Biochemist: The site on this RNA polymerase sigma-70 region 2 domain-containing protein, from a Verrucomicrobiales bacterium, mixes greasy helical surfaces with acidic and basic side chains. How does a 69-residue minibinder cover the grease without stranding a charge?

The target is: MPQADSSNDQERFTRLLLESEPVILRSILVSIPHRADAREILQETAVALWRQFDTYDSNRPFLNWAMGYARIETRRFLARESRRAQLSRKAIEALEQEMQGTQAFDSGLEAHLATCLGKLNEKPRRLVQGYYHEGHSPKVLSQRENRSVEAIYKTIQRARRDLQACIERQLNSELA

The starting binder is: MSRREKRERKFNNLILLIDILFENPNDEISEEELDEFLKGPIGKKLIEIAKELGISEEQLKELARAPRR

Predicted starting complex, target first:
């Protein structure tokens, strides 16, 4: 256990964490490519690291020790996401039983989405569909497309902005 | 396509639509801004899709304010 006062340990921990944070965040982004989600995992990792800092062996590189906790917190996040998806499916299934015989409702917005997806170039469209409709992680898409996870994420971001503009045009035409 | 597959596709379309409609490079949408958007014609269409999926307006707001993926 460190024998320094808590102020000294906080300062030392903060320094070690700040030096490692960009690499830890990058590692999380490999598995969880949304920056806000990755920041949440990083915050949870930082809390876990601080709680266990008195067990940190200074002969071991801090980054290697911290990466173990990052993997644990990433795994916990993914388990929560899988449960969220399960709950959504249960709600949908229960509603299908209640809605038997109801007329299908078409808002037009899904039709606009289909039109706009068709207007994307093949590469961005394939990535959007792989991510949203096929449930593939950016890591899987990265391997399939032979591109970095960062490039996959940026392509999807750009595609969303293009889809947004396209849908706005469709809706403006509908209202005119 | 099975009935389950059609509803899963519609749910995935809802998530994509949320991400598209609330894409903001500078700020997250405030609760007040989201409430105002949902009163408009686009927001009403989004609520209609959510209703078909058994997703309440409050759940829809939670999805819209959640971090992007």
């Amino acid at each position: 256990m460190p024998q320094a006062d808590s102020s000294n340990d906080q300062e030392r921990f903060t320094r070690l964490l700040l030096e490692s944070e960009p690499v830890i965040l990058r590692s999380i982004l490999v598995s969880i490519p949304h920056r806000a989600d990755a920041r949440e995992i990083l915050q949870e990792t930082a809390v876990a690291l601080w709680r266990q800092f008195d067990t940190y062996d200074s002969n071991r590189p801090f980054l290697n020790w911290a990466m173990g906790y990052a993997r644990i917190e990433t795994r916990r996040f993914l388990a929560r996401e899988s449960r969220r998806a399960q709950l959504s499916r249960k709600a949908i299934e229960a509603l299908e039983q209640e809605m038997q015989g109801t007329q299908a409702f078409d808002s037009g917005l899904e039709a606009h989405l289909a039109t706009c997806l068709g207007k994307l170039n093949e590469k961005p469209r394939r990535l959007v569909q792989g991510y949203y409709h096929e449930g593939h992680s950016p890591k899987v898409l990265s391997q399939r497309e032979n591109r970095s996870v960062e490039a996959i994420y940026k392509t999807i971001q750009r595609a969303r902005r293009d889809l947004q503009a396209c849908i706005e045009r469709q809706l403006n035409s509908e209202l005119a | 396509m099975s009935r389950r597959e059609k509803r899963e596709r519609k749910f995935n379309n809802l998530i994509l639509l949320i991400d598209i409609l609330f894409e903001n490079p500078n700020d997250e949408i405030s609760e007040e801004e989201l409430d105002e958007f949902l009163k408009g014609p686009i927001g009403k269409k989004l609520i209609e899709i959510a209703k078909e999926l058994g997703i309440s307006e409050e759940q829809l707001k939670e999805l819209a304010r959640a971090p992007r993926r």

Structural biologist: Every structure and binding effect here comes from a prediction model, not from a laboratory measurement. Substitutions are always in the binder, and the residues they touch are the target's.

Biochemist: The first round makes L to F at position 21 and P to R at position 41. L21 only grazes Q164 and I167, and P41 has no lasting contact.

Structural biologist: Computed binding goes up, and this becomes the running best. F21 lies against Q164, I167 and E168. R41 reaches L171 and L175, hydrogen-bonds to the L171 backbone and pairs with E174, which the binder's K45 releases. Both larger side chains plausibly cover unused surface, so neither can take sole credit.

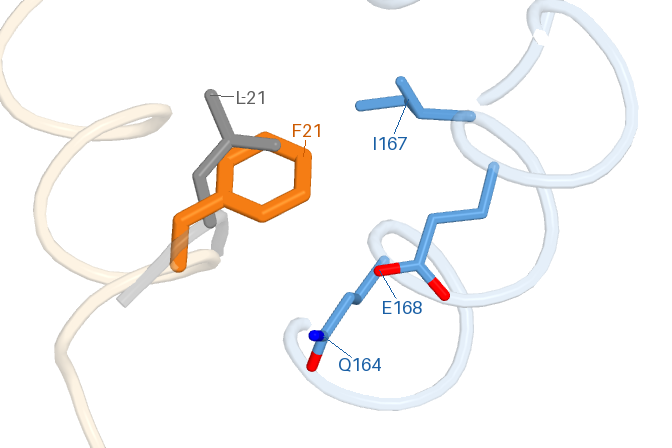
L to F at position 21 beside the target's Q164, I167 and E168, with the old side chain gray, the new one orange and target residues blue. Here and below, any dashes link polar atoms that lie close in one sampled model; only those that persist from model to model count as bonds in the text.

Biochemist: Next come E to P at position 23 and E to A at position 62. The glutamates form salt bridges with R160 and R83, respectively.

Structural biologist: Predicted binding is essentially unchanged, so the running best stays. The pose shifts, P23 finds no steady partner, and A62 just brushes the target's R35. Both bridges seem dispensable, perhaps because water competes well for exposed charges.

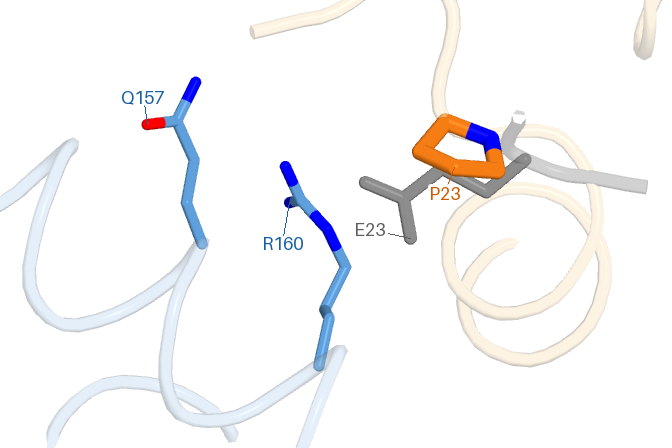
E to P at position 23, with the target's Q157 and R160.

Biochemist: What about K to L at position 10 with N to Q at position 13? K10 packs and pairs with E110, while N13 hydrogen-bonds to E110 and H133 and touches L113.

Structural biologist: Predicted binding is reduced, and the pair is dropped. L10 still touches E110 and Q13 still touches L113, but their polar bonds are gone. Leucine cannot satisfy a carboxylate, and the longer amide may overshoot its partners.

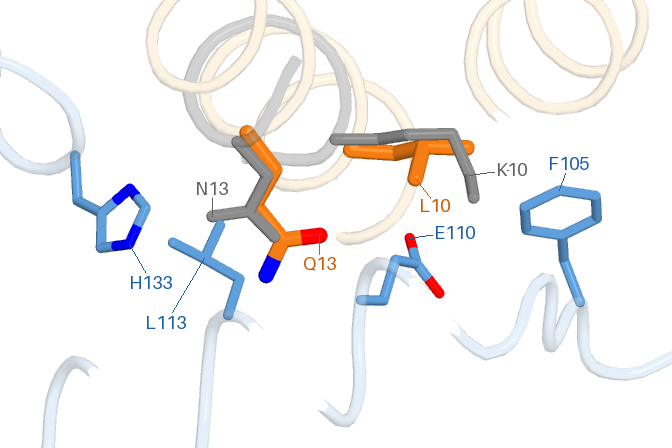
K to L at position 10 and N to Q at position 13, with the target's F105, E110, L113 and H133.

Biochemist: Now K to N at position 10, where lysine pairs with E110, and R to V at position 69, whose backbone hydrogen-bonds to Y131 and Y153.

Structural biologist: Computed binding holds about level, and neither is kept. N10 hardly reaches E110, while V69 rests on both tyrosines and bonds to R160 through its backbone. Either the E110 bridge is optional or the new packing offsets its loss.

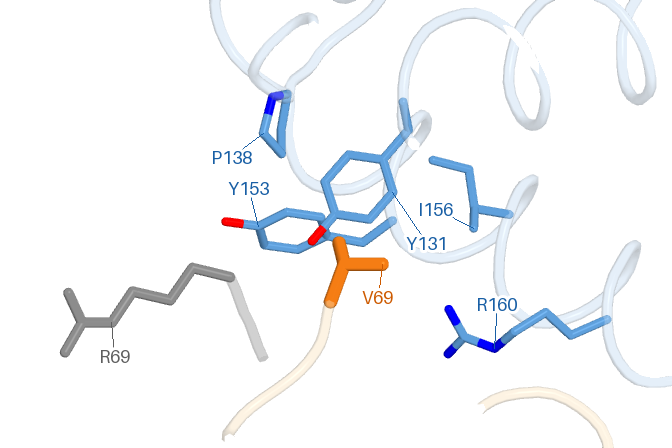
R to V at position 69 near the target's Y131, Y153 and R160, with the old binder laid onto the new pose.

Biochemist: Then L to R at position 53 and L to Y at position 63? L53 skims A91. L63 packs against R84 and L87, with a backbone hydrogen bond to R84.

Structural biologist: Computed binding goes down sharply, and both are discarded. Neither new residue holds a contact, the pose moves, and the binder's K10 and F11 lose E110 and S88. The leucines may help hold the binder's helices in position, a job that a charge or a bulky ring could upset.

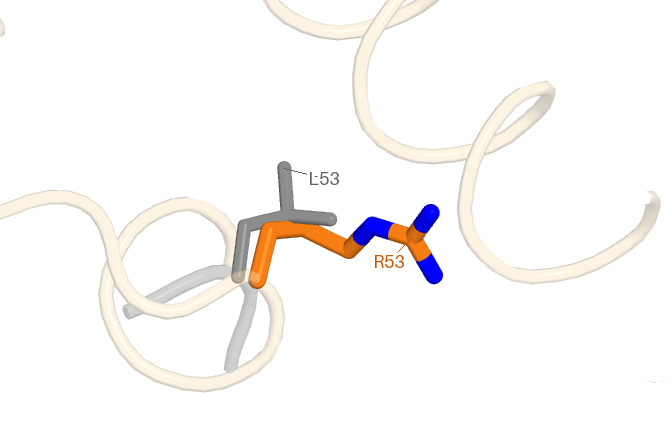
L to R at position 53, with the old binder laid onto the new pose and no target residue near enough to draw.

Biochemist: The next round has I to V at position 49 and E to Q at position 62. I49 sits against L109 and E110, and E62 pairs with R83.

Structural biologist: Predicted binding is about the same, leaving the running best in place. V49 retains only E110, and Q62 scarcely meets R83. As with alanine, removing the charge at 62 appears to cost little.

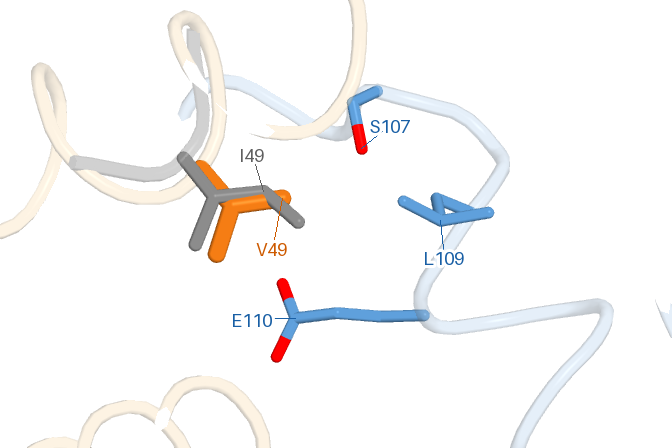
I to V at position 49, with the target's S107, L109 and E110.

Biochemist: How about I to V at position 18 and L to Y at position 46? I18 grazes R84, and L46 leans on L109.

Structural biologist: Computed binding goes down, so neither stays. Both new residues keep the same partners, so the contacts don't explain the loss. Packing within the binder might suffer.

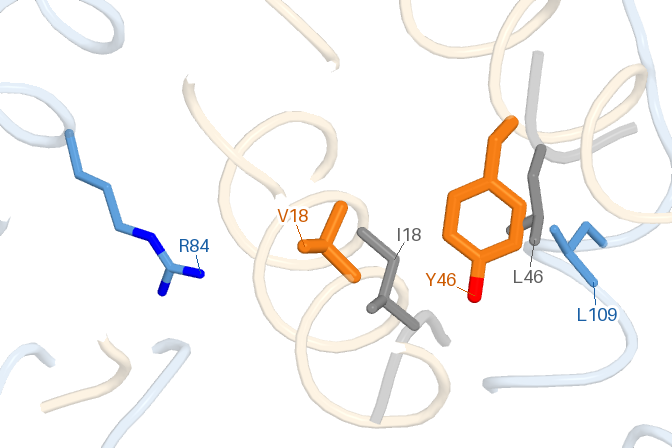
I to V at position 18 and L to Y at position 46, with the target's R84 and L109.

Biochemist: Next are R to I at position 3 and I to K at position 20. R3 has no steady partner, while I20 nestles against R160, L163 and Q164.

Structural biologist: Predicted binding is greatly reduced, and the variant is rejected. The model cannot place it with confidence, so there are no new contacts to trust. I suspect K20, which would bring a positive charge against a leucine and an arginine, though it isn't tested alone.

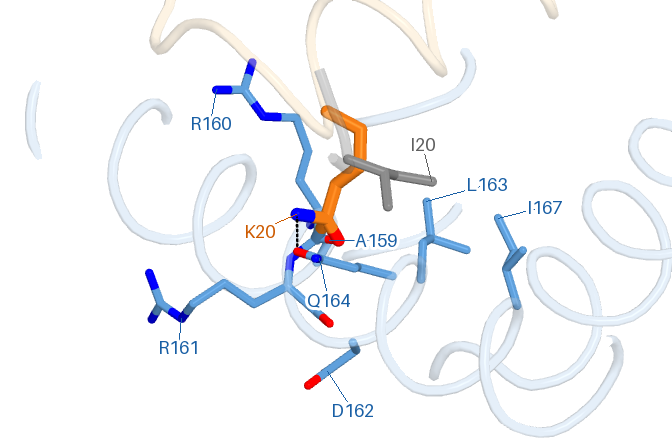
I to K at position 20, with target residues including R160, L163, Q164 and I167.

Biochemist: And R to F at position 9 with A to E at position 66? R9 only brushes H133, and A66 makes no persistent contact.

Structural biologist: Predicted binding is improved, making this the running best. F9 packs against H133, while E66 lies along R80 and forms a salt bridge with R84. The binder's N13 loses its bond to E110. A ring beside histidine and an acid among arginines both make chemical sense, and either could drive the gain.

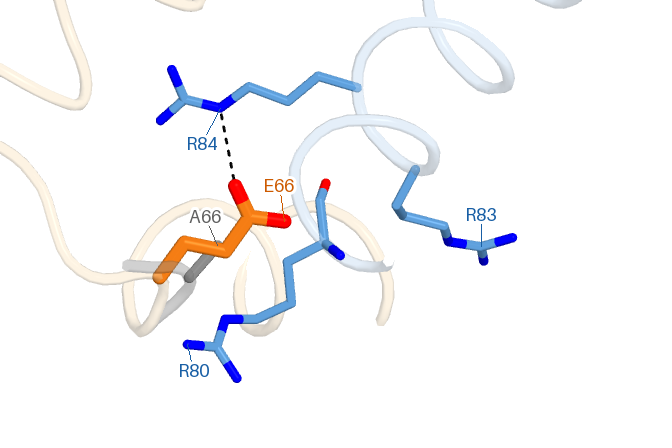
A to E at position 66 beside the target's R80, R83 and R84, with the old binder laid onto the new pose.

Biochemist: Now F to Y at position 11, where the ring rests on L87 and S88, and E to D at position 66, which meets R80 and R84.

Structural biologist: Computed binding goes down a long way, and both are left behind. Y11 hardly touches S88, D66 hardly touches R84, and the binder's L53, Q59 and E62 lose contacts along the same target helix. The hydroxyl may fit poorly, and aspartate may be too short for the bridge.

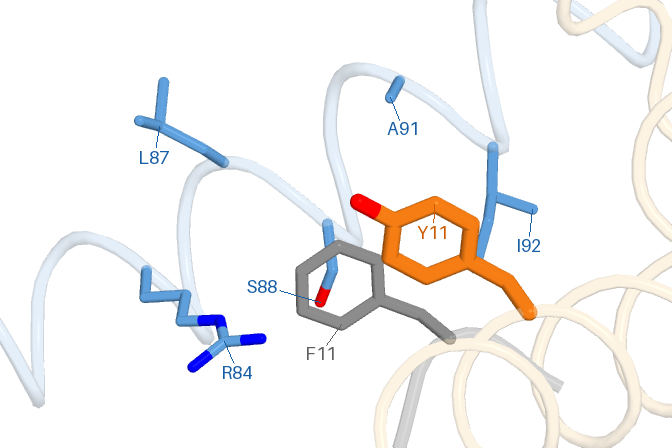
F to Y at position 11, with the target's R84, L87, S88, A91 and I92.

Biochemist: What of E to R at position 52 and R to Y at position 69? E52 sits near the like-charged E110. R69 now pairs with E150, packs on Y153 and bonds through its backbone to R160.

Structural biologist: Predicted binding is reduced, so the running best stands. R52 touches D106. Y69 hydrogen-bonds to the target's E40 and contacts Y131, P138 and Y153, but the E150 bridge goes, as do the bridges from the binder's K10 and E62. Relieving a repulsion and adding packing apparently don't compensate.

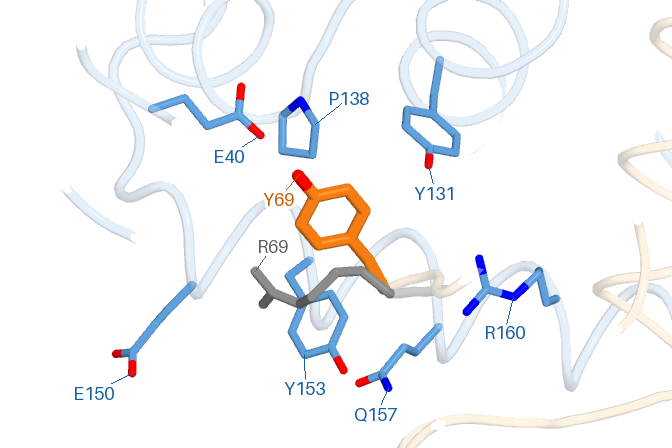
R to Y at position 69, with target residues including E40, Y131, P138, E150 and Y153.

Biochemist: Then I to K at position 42, which touches L171, and R to N at position 69, again the partner of E150, Y153 and R160.

Structural biologist: Computed binding goes down, and neither is adopted. K42 keeps L171 and gains a bridge to E168, while N69 trades E150 and Y153 for the target's E44. The binder's F21 loses Q164 and picks up L109, so the new polar bonds may come at the price of disturbed packing.

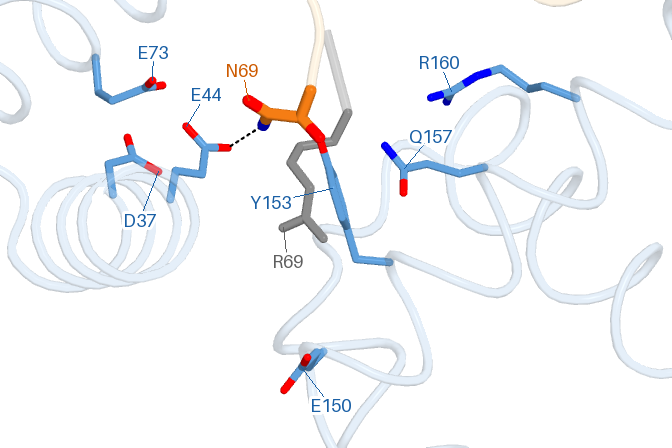
R to N at position 69, with target residues including E44, E150, Y153 and R160.

Biochemist: Next, L to V at position 16 and R to Q at position 68. L16 fits among L113, V128, Y132 and R160, and R68 lies near the like-charged R84.

Structural biologist: Predicted binding is reduced, and the pair is set aside. Q68 gains a hydrogen bond to R84, but V16 no longer reaches V128 or R160. Valine probably leaves this hydrophobic pocket underfilled.

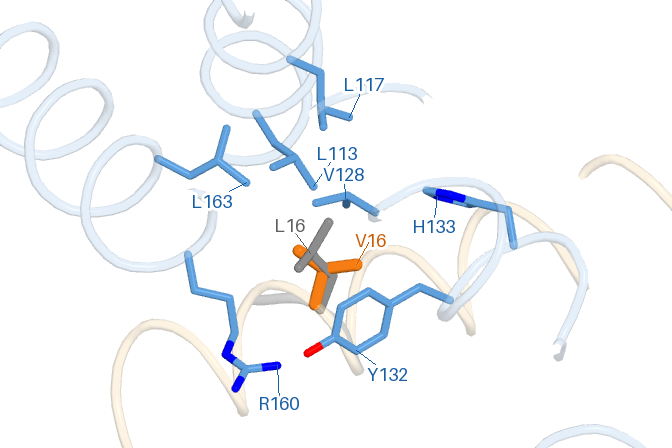
L to V at position 16, with target residues including L113, V128, Y132 and R160.

Biochemist: What happens with F to H at position 9 and R to Y at position 69? F9 touches H133, and R69 holds E150, Y153 and R160.

Structural biologist: Computed binding goes down, so both are dropped. H9 still meets H133, while Y69 lies on Y131 and Y153 without bonding to E150 or R160. Tyrosine here has now appeared in two losing pairs, which casts suspicion on it without isolating it.

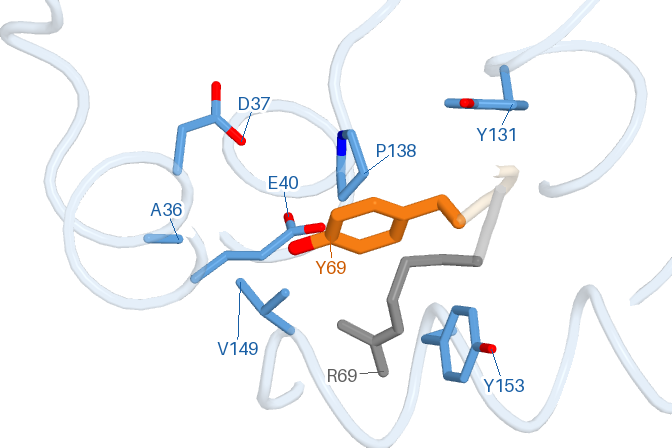
R to Y at position 69, with target residues including Y131, P138 and Y153.

Biochemist: Now K to L at position 10 with E to D at position 62. The old residues pair with E110 and R83, respectively.

Structural biologist: Predicted binding is heavily reduced, and neither is retained. D62 keeps its bridge, L10 turns to F105, and the binder's L63 and R69 lose contacts. Since the round with asparagine at 10 was neutral, leucine's greasiness may matter more than the missing charge. Aspartate could also unsettle its helix.

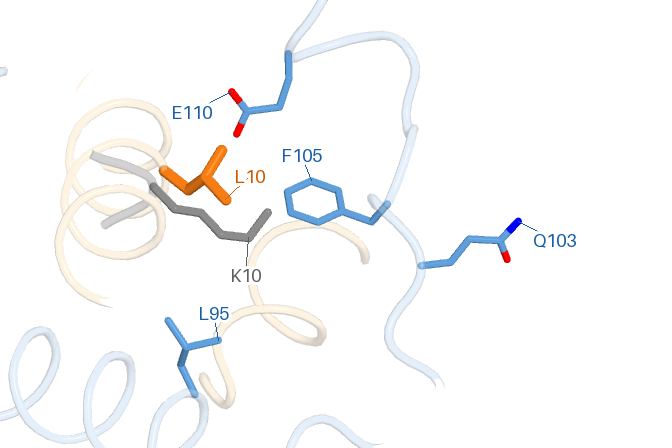
K to L at position 10, with the target's L95, Q103, F105 and E110.

Biochemist: And E to K at position 23 with R to D at position 69? E23 pairs with R160, and R69 engages E150, Y153 and R160.

Structural biologist: Computed binding goes down, leaving the running best as it is. K23 only skims R160, and D69 only skims Y131 and Y153. Each reversal turns an attraction into a potential repulsion, which may cost more than simply removing the charge.

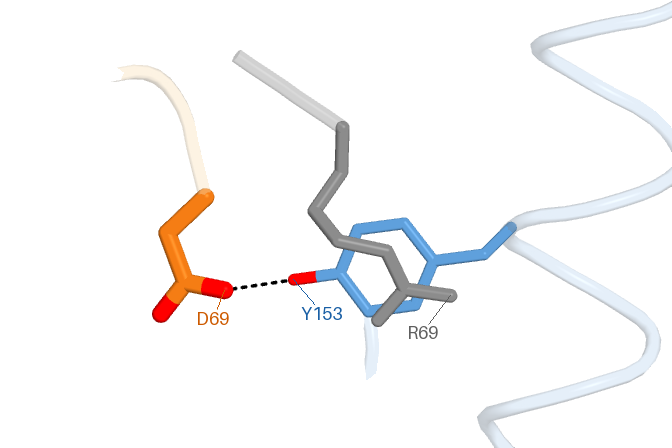
R to D at position 69 near the target's Y153, with the old binder laid onto the new pose.

Biochemist: What about R to D at position 41 and L to D at position 46? R41 packs against L171, and L46 against L109.

Structural biologist: Predicted binding is drastically reduced, and both are rejected. No reliable pose emerges. Short, charged aspartates probably cannot cover those leucines, and they may destabilize the binder's helix too.

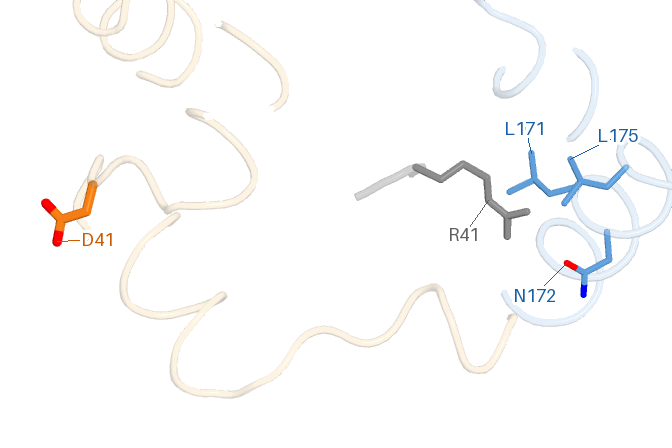
R to D at position 41 near the target's L171, N172 and L175, with the variant laid onto the earlier design's pose.

Biochemist: Which design is best overall?

Structural biologist: The one carrying F9, F21, R41 and E66. Its predicted binding is greatly improved over the start, and its modelled interface is confident.

Its sequence is: MSRREKREFKFNNLILLIDIFFENPNDEISEEELDEFLKGRIGKKLIEIAKELGISEEQLKELAREPRR

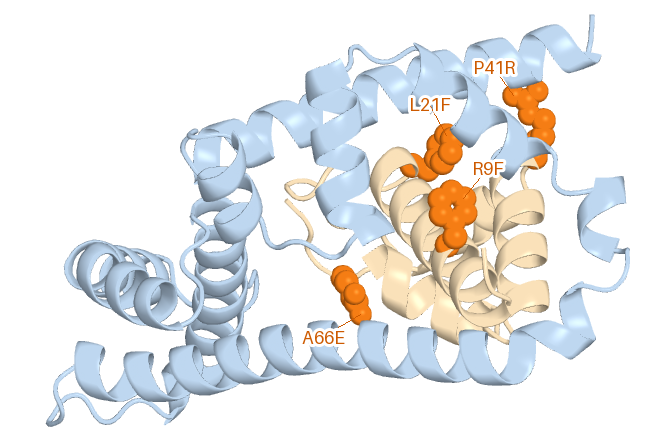
The whole final complex, with the target pale blue, the binder pale orange and side chains that differ from the start as orange spheres.

Biochemist: So what does this target want from a binder?

Structural biologist: The predictions favor a well-filled hydrophobic center. The binder's L16, L17, I20 and F21 cover the target's L109, L113, V128, L163 and I167, supported by the binder's L46, while its F11 and L63 rest on L87. Around that center, they favor phenylalanine at 9 against H133, a polar residue at 10, asparagine at 13, arginine at 41 along L171, and glutamate at 66 reaching R84. Arginine suits 69, although valine appears tolerable, and the bridges from 23 and 62 seem optional.

Because the substitutions come in pairs, individual blame remains an inference. Still, the predictions argue against charges at 20, 42, 46 or 53, shorter side chains at 16 or 66, leucine at 10, tyrosine at 11, 46, 63 or 69, and charge reversals at 23, 41 or 69. They favor covering more surface at the edges while leaving the central packing intact.